Scientist: The target is a bacterial Fe-S oxidoreductase: MVLKEKREKLIKIYNQFEKDVFDFKKQAVCKIGCADCCKNMATIDITTLEGIIIYERIDSFSSSIKKEIKKRLNQNKFEKEHKKLVNCPFLKEDNTCLIYDVRPFSCRWLYSVKRCNEGPPTIHRQVFEHANKAIREIQQLDDNGYSGYLSFILYLLDKPDFRKTYLSGKFHPEKIVKFAMRHKLSINRPSTGSAVI

The starting nanobody, numbered sequentially, is: QVQLVESGGGVVQPGRSLRLSCAASGFTFSSREMGWYRQAPGKQRELVASINHDGSDINYADSVKGRFTISRDNSKNTMYLQMNSLKPEDTAVYYCATVFFYPGGSGFYWGQGTQVTVSS

A model of the two together, with the target as the first chain:
Amino acid sequence: MVLKEKREKLIKIYNQFEKDVFDFKKQAVCKIGCADCCKNMATIDITTLEGIIIYERIDSFSSSIKKEIKKRLNQNKFEKEHKKLVNCPFLKEDNTCLIYDVRPFSCRWLYSVKRCNEGPPTIHRQVFEHANKAIREIQQLDDNGYSGYLSFILYLLDKPDFRKTYLSGKFHPEKIVKFAMRHKLSINRPSTGSAVI
Amino acid sequence: QVQLVESGGGVVQPGRSLRLSCAASGFTFSSREMGWYRQAPGKQRELVASINHDGSDINYADSVKGRFTISRDNSKNTMYLQMNSLKPEDTAVYYCATVFFYPGGSGFYWGQGTQVTVSS
Repeated sequence: MVLKEKREKLIKIYNQFEKDVFDFKKQAVCKIGCADCCKNMATIDITTLEGIIIYERIDSFSSSIKKEIKKRLNQNKFEKEHKKLVNCPFLKEDNTCLIYDVRPFSCRWLYSVKRCNEGPPTIHRQVFEHANKAIREIQQLDDNGYSGYLSFILYLLDKPDFRKTYLSGKFHPEKIVKFAMRHKLSINRPSTGSAVI
Repeated sequence: QVQLVESGGGVVQPGRSLRLSCAASGFTFSSREMGWYRQAPGKQRELVASINHDGSDINYADSVKGRFTISRDNSKNTMYLQMNSLKPEDTAVYYCATVFFYPGGSGFYWGQGTQVTVSS
């Protein structure tokens, strides 16, 4: 399946999810400018498919902005490796997201029906079930890739050899690269005997 | 509902000791990794110490190794931080934390924090 077809199917998964949870997410108190999730996440996980879309979005910025984003991604990766609490590298000073239009599923499904400033988001149980299903579908769509923390996935995709091999469809994630094991990236393709793990 | 409540903070002179406690409720404490974090004014919140579910895997920040001891009592749903040989650099709000997992990521549950001030 070519990248264009995978991107179209990814958008359909996003849209189906939003339909399934519309009545629940209407109750959310989250507004643009609330950045609690971007500031308080232990991890924000993405697939390599979502990572490529984000990579292309980054490439569409001016050279000066691309250079600044790369600097923030490298610093975020370093701080995460040293177990610091870190802001999302795409969080702007006005608490908006630099890549909102192409944000990954992890940033699309999260919401809260109560303010998060004293605890984690408050989410309907039924939405958890829909979110798990959507993530499994996205991972099946990206069956030749990884899932993991966004700065680690984007670091891999910034490597021309990895990116070219991944985009060719010939990447074998079960032959885990040292980086993926060190950073606990998950293989999207299920192991033998199961489509879902 | 998950709750983490820190206690034991205060104002002390350098070289003295404090013991922090974190009372946990609303989740299976004995199955969860727990941690102490601290945040000094104008700085990022940083890991101080972490302890796995049974206490067999403990990690410390380099700045506190040999001075601080993390422990847990699963029968009381309580985690502790013994802080010896306190320095002015240890002045911070100390937070009890656990990680929770959800689809596509993980986040922290935080306590409200307890202030530790080390000054003459």

Colleague: Every structure and binding effect here comes from calculation rather than experiment.

Scientist: The first round is G107M, in the binder's CDR3, where glycine only grazes target N40 and A42. What happens?

Colleague: Predicted affinity is higher, and this becomes the current lead. Methionine lies against target C37, N40, M41 and P121, probably filling space that glycine leaves empty.

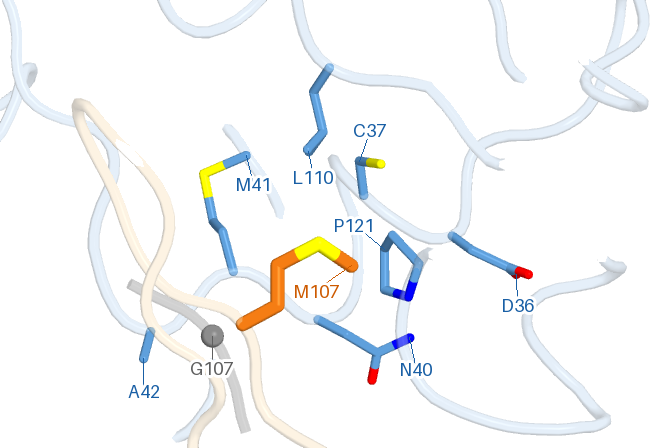
G107M near C37, N40, M41 and P121, with the old side chain gray, the new one orange and target residues blue. Each close-up shows one of several predicted models, with close polar atoms joined by dashes; only those that persist from model to model count as bonds in the text.

Scientist: Next is P103Y. This CDR3 proline rests against target W109, F128, A131 and N132, and its backbone hydrogen-bonds to W109.

Colleague: The calculation strongly disfavors it, so proline stays. No reliable binding geometry emerges, but tyrosine may be too bulky for this spot against the target's helices.

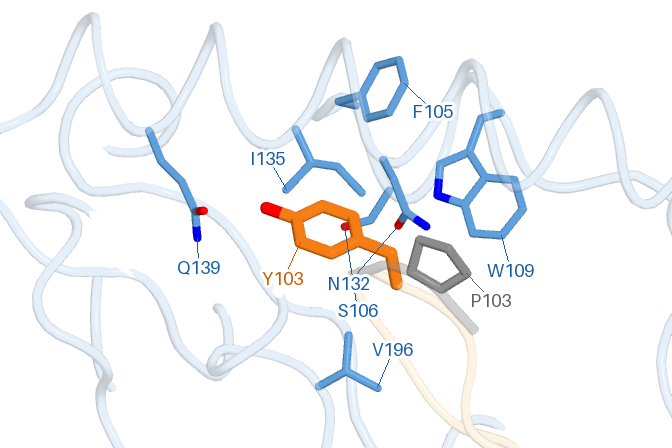
P103Y beside target W109, N132 and I135.

Scientist: What about P103L, offering those same target residues a smaller hydrophobic group than tyrosine?

Colleague: Predicted affinity is far lower than the current lead's, and the binder cannot be placed with confidence. Hydrophobicity alone apparently cannot replace proline's compact ring.

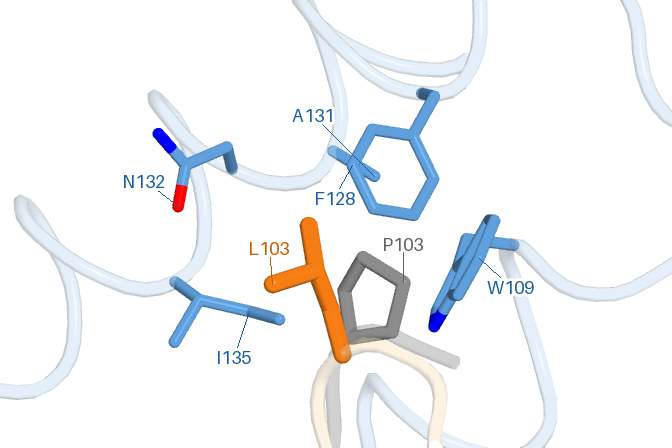
P103L among target W109, F128, A131 and N132.

Scientist: And P103T, closer to proline's size, beside target W109 and F128?

Colleague: Strongly disfavored too, again without a trustworthy structure. Aromatic, aliphatic and small polar replacements all lose, suggesting that proline's shape and its restraint on the backbone matter here.

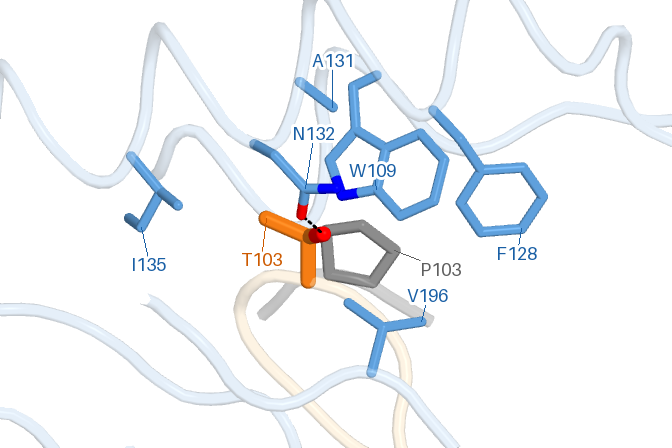
P103T with target W109, F128 and N132.

Scientist: Then F108E. The binder's phenylalanine contacts target A42 and L85 and shares a backbone hydrogen bond with N40.

Colleague: Predicted affinity is much lower, and the swap is dropped. The new contacts are too uncertain to describe, though putting a charge against those nonpolar residues is plausibly costly.

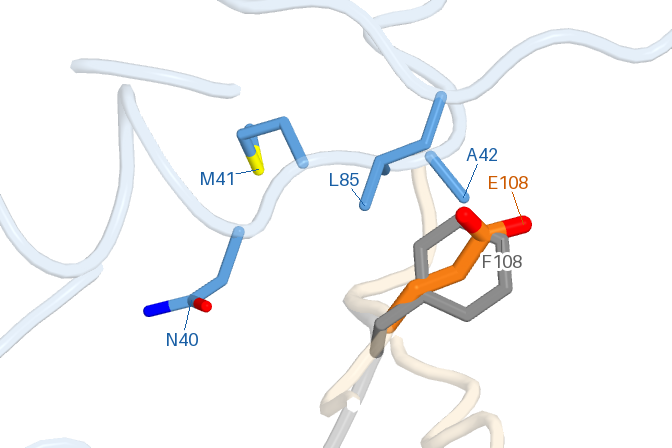
F108E near target N40, A42 and L85.

Scientist: How does Y109S fare? That CDR3 tyrosine leans on target G119 and P120.

Colleague: The prediction hardly moves, and the current lead keeps tyrosine. Serine still reaches target P120, so the ring seems to add little.

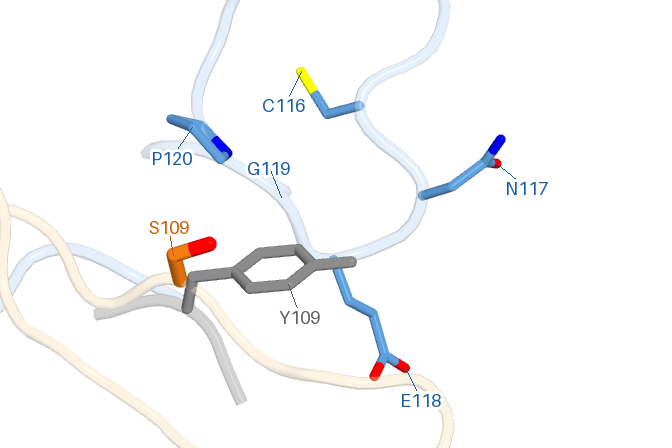
Y109S alongside target G119 and P120.

Scientist: Now G105S, at a CDR3 glycine that lightly brushes target T43, I44 and D45.

Colleague: This swap is favored by the calculation and joins G107M in the current lead. Serine only skims target T43, so contacts don't explain the gain. It might make the loop less flexible.

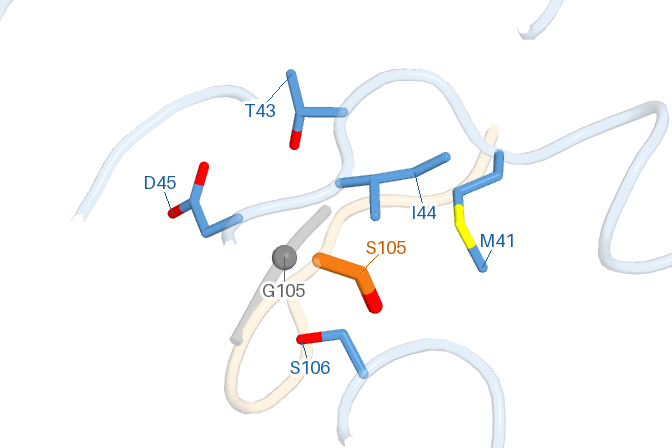
G105S next to target T43, I44 and D45.

Scientist: Next door is G104N. This glycine's backbone hydrogen-bonds to target S106 and to the backbone of target D45.

Colleague: Predicted affinity is about the same, so glycine remains. Asparagine preserves those bonds and adds packing against target D45 and I135, while binder L47 meets target K83. The backbone bonds, which either residue supplies, may be what counts.

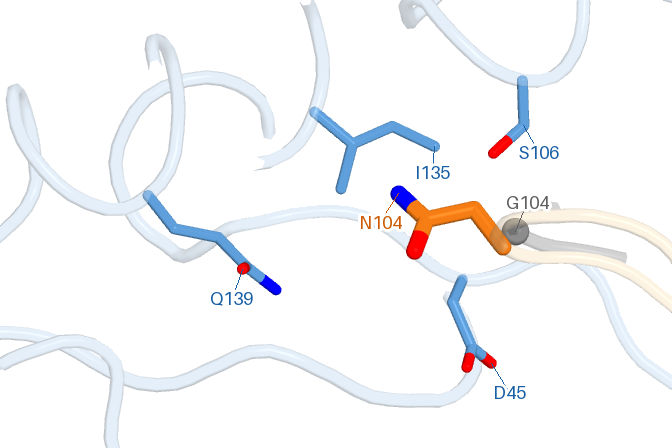
G104N with target D45, S106 and I135.

Scientist: What does Y102W do? The CDR3 tyrosine nestles among target W109, L110, P121, I123 and F128, hydrogen-bonding to P121's backbone.

Colleague: It is disfavored, and tyrosine stays. Tryptophan touches the same residues plus target P120, but the hydrogen bond disappears. Extra surface apparently cannot make up for a well-placed hydroxyl.

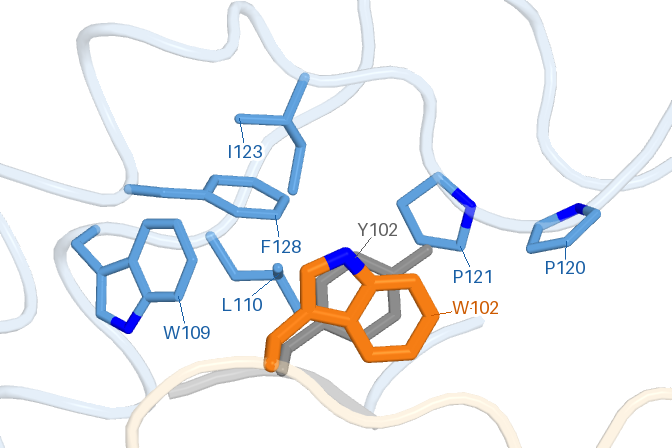
Y102W amid target W109, L110, P121 and F128.

Scientist: The next round is M107T. In the current lead, methionine sits against target C37, M41 and L110.

Colleague: Predicted affinity is lower, so methionine is retained. Threonine makes only glancing contact with target N40, A42 and P121. Its short, branched side chain probably cannot reach the hydrophobic patch.

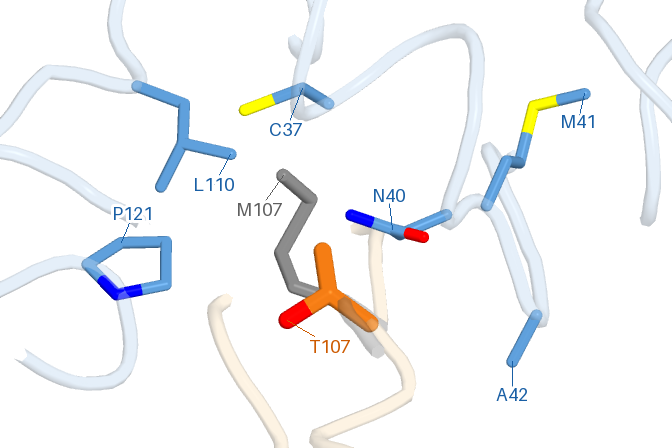
M107T near target C37, N40, M41 and L110.

Scientist: And F100Y, where the CDR3 phenylalanine rests on target P120?

Colleague: The calculation has no real preference, and the current lead stands. Tyrosine also rests on P120, so its hydroxyl seems to offer little. Elsewhere, binder R45 gains a backbone hydrogen bond with target L85, and binder V99 loses contact with target A42.

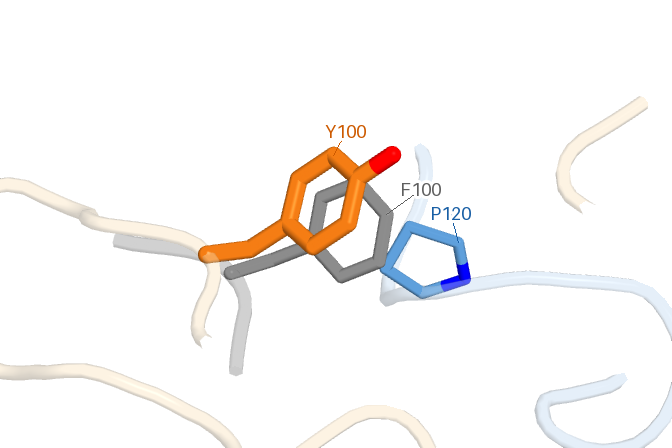
F100Y beside target P120.

Scientist: What about F108Y? Here phenylalanine touches target A42 and L85, with its backbone bonded to that of N40.

Colleague: Predicted affinity is higher, and the swap enters the current lead. Tyrosine keeps those interactions and also contacts target M41. That packing may help, or a neutral polar group may suit the site.

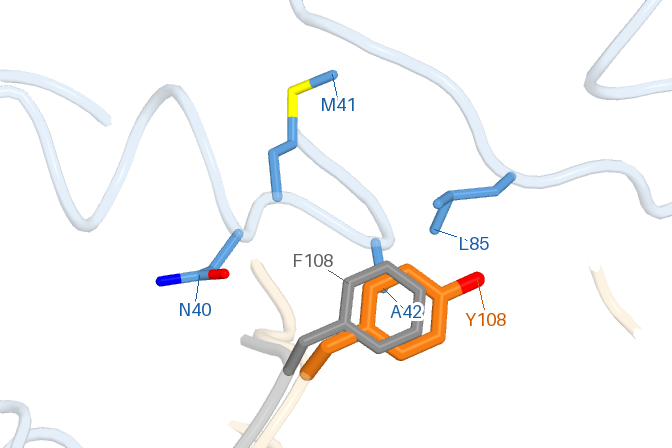
F108Y with target N40, M41, A42 and L85.

Scientist: G104N comes up again on this new lead, with glycine still hydrogen-bonded to target D45 and S106. Any difference?

Colleague: Predicted affinity again stays level, and glycine is kept. Asparagine holds those bonds and touches target D45 and I135, while binder Y108 gains packing against target N40. Losses may offset this: binder P103 parts from target A131, binder M107 from target L110, and binder S106 gives up a backbone hydrogen bond to target T43.

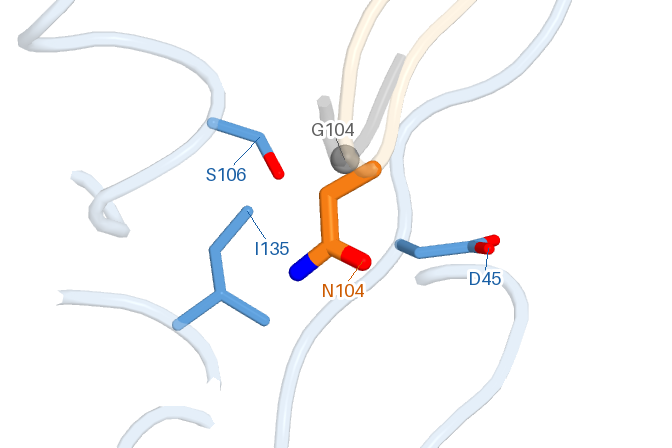
G104N near target D45, S106 and I135.

Scientist: Then Y108N, replacing the ring that lies against target M41, A42 and L85.

Colleague: It comes out about even in the calculation, so tyrosine stays. Asparagine loses that packing but retains the backbone bond with target N40. Ring contacts therefore don't explain tyrosine's advantage over phenylalanine. Taken with the glutamate result, this suggests the position welcomes polarity but not negative charge.

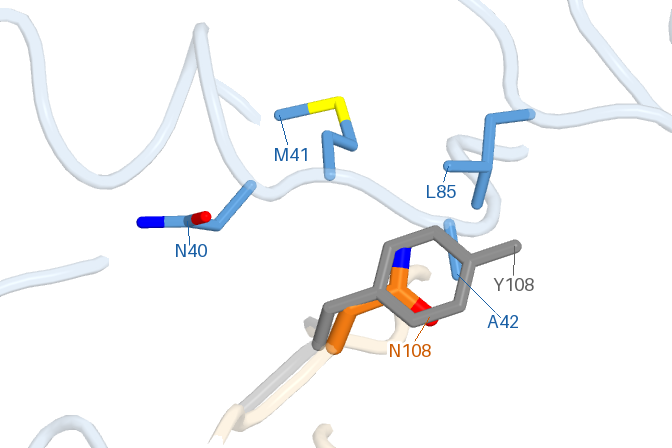
Y108N beside target N40, M41, A42 and L85.

Scientist: How about M107W, where methionine meets target C37, M41 and L110?

Colleague: The calculation disfavors it, leaving the current lead unchanged. Tryptophan contacts target C37, N40 and M41 but misses L110. Methionine's slender, flexible chain probably reaches where neither a rigid ring nor a short residue can.

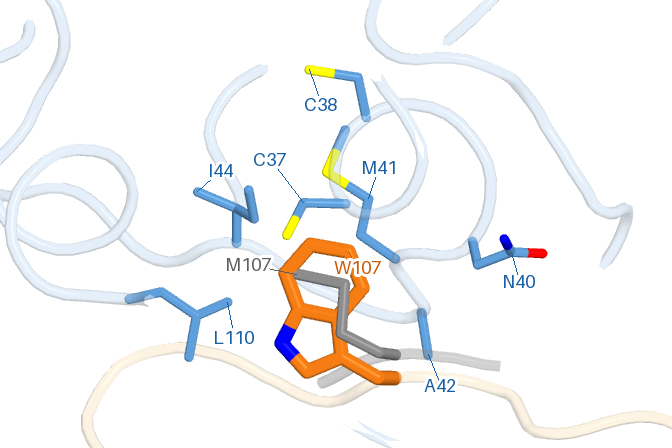
M107W among target C37, N40, M41 and L110.

Scientist: And Y102L? Tyrosine still contacts target W109, L110, P121, I123 and F128, with its hydrogen bond to P121.

Colleague: Predicted affinity is lower, and the swap is set aside. Leucine touches only target W109 and F128 and lacks the hydrogen bond, while binder M107 loses target L110. Tyrosine seems to supply both the reach and the polar tip that this site suits.

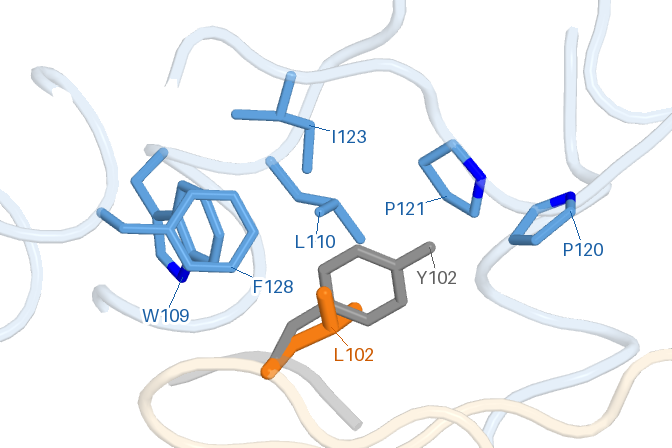
Y102L with target W109, P121, I123 and F128.

Scientist: Which design is best overall?

Colleague: The one carrying G105S, M107 in place of glycine, and F108Y. Its predicted affinity is far higher than the start's, and confidence in its modelled interface is moderate. Its sequence is: QVQLVESGGGVVQPGRSLRLSCAASGFTFSSREMGWYRQAPGKQRELVASINHDGSDINYADSVKGRFTISRDNSKNTMYLQMNSLKPEDTAVYYCATVFFYPGSSMYYWGQGTQVTVSS

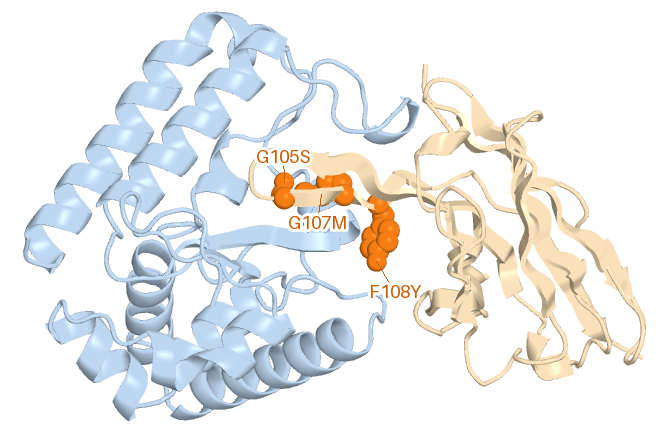
The whole final complex, with the target pale blue, the binder pale orange and the side chains from G105S, G107M and F108Y as orange spheres.

Scientist: So what does this target want from a binder?

Colleague: The predictions favor a CDR3 that combines close packing with backbone hydrogen bonds. On the binder, they favor tyrosine at 102, bonding to target P121, and proline at 103, against target W109 and F128. Position 107 does best with a long, flexible, hydrophobic methionine reaching target C37, M41 and L110. Serine is preferred to glycine at 105, and an uncharged polar residue, tyrosine or asparagine, suits 108.

In the model, binder G104 and S106 hydrogen-bond along the target strand from A42 to D45, and framework R45 and W110 flank target L85, though of these only G104 is varied. Binder positions 100, 104 and 109 tolerate the swaps tried without benefit. What the predictions argue against is replacing P103, putting negative charge at 108, trading away Y102's hydrogen bond, or making 107 either short or bulky.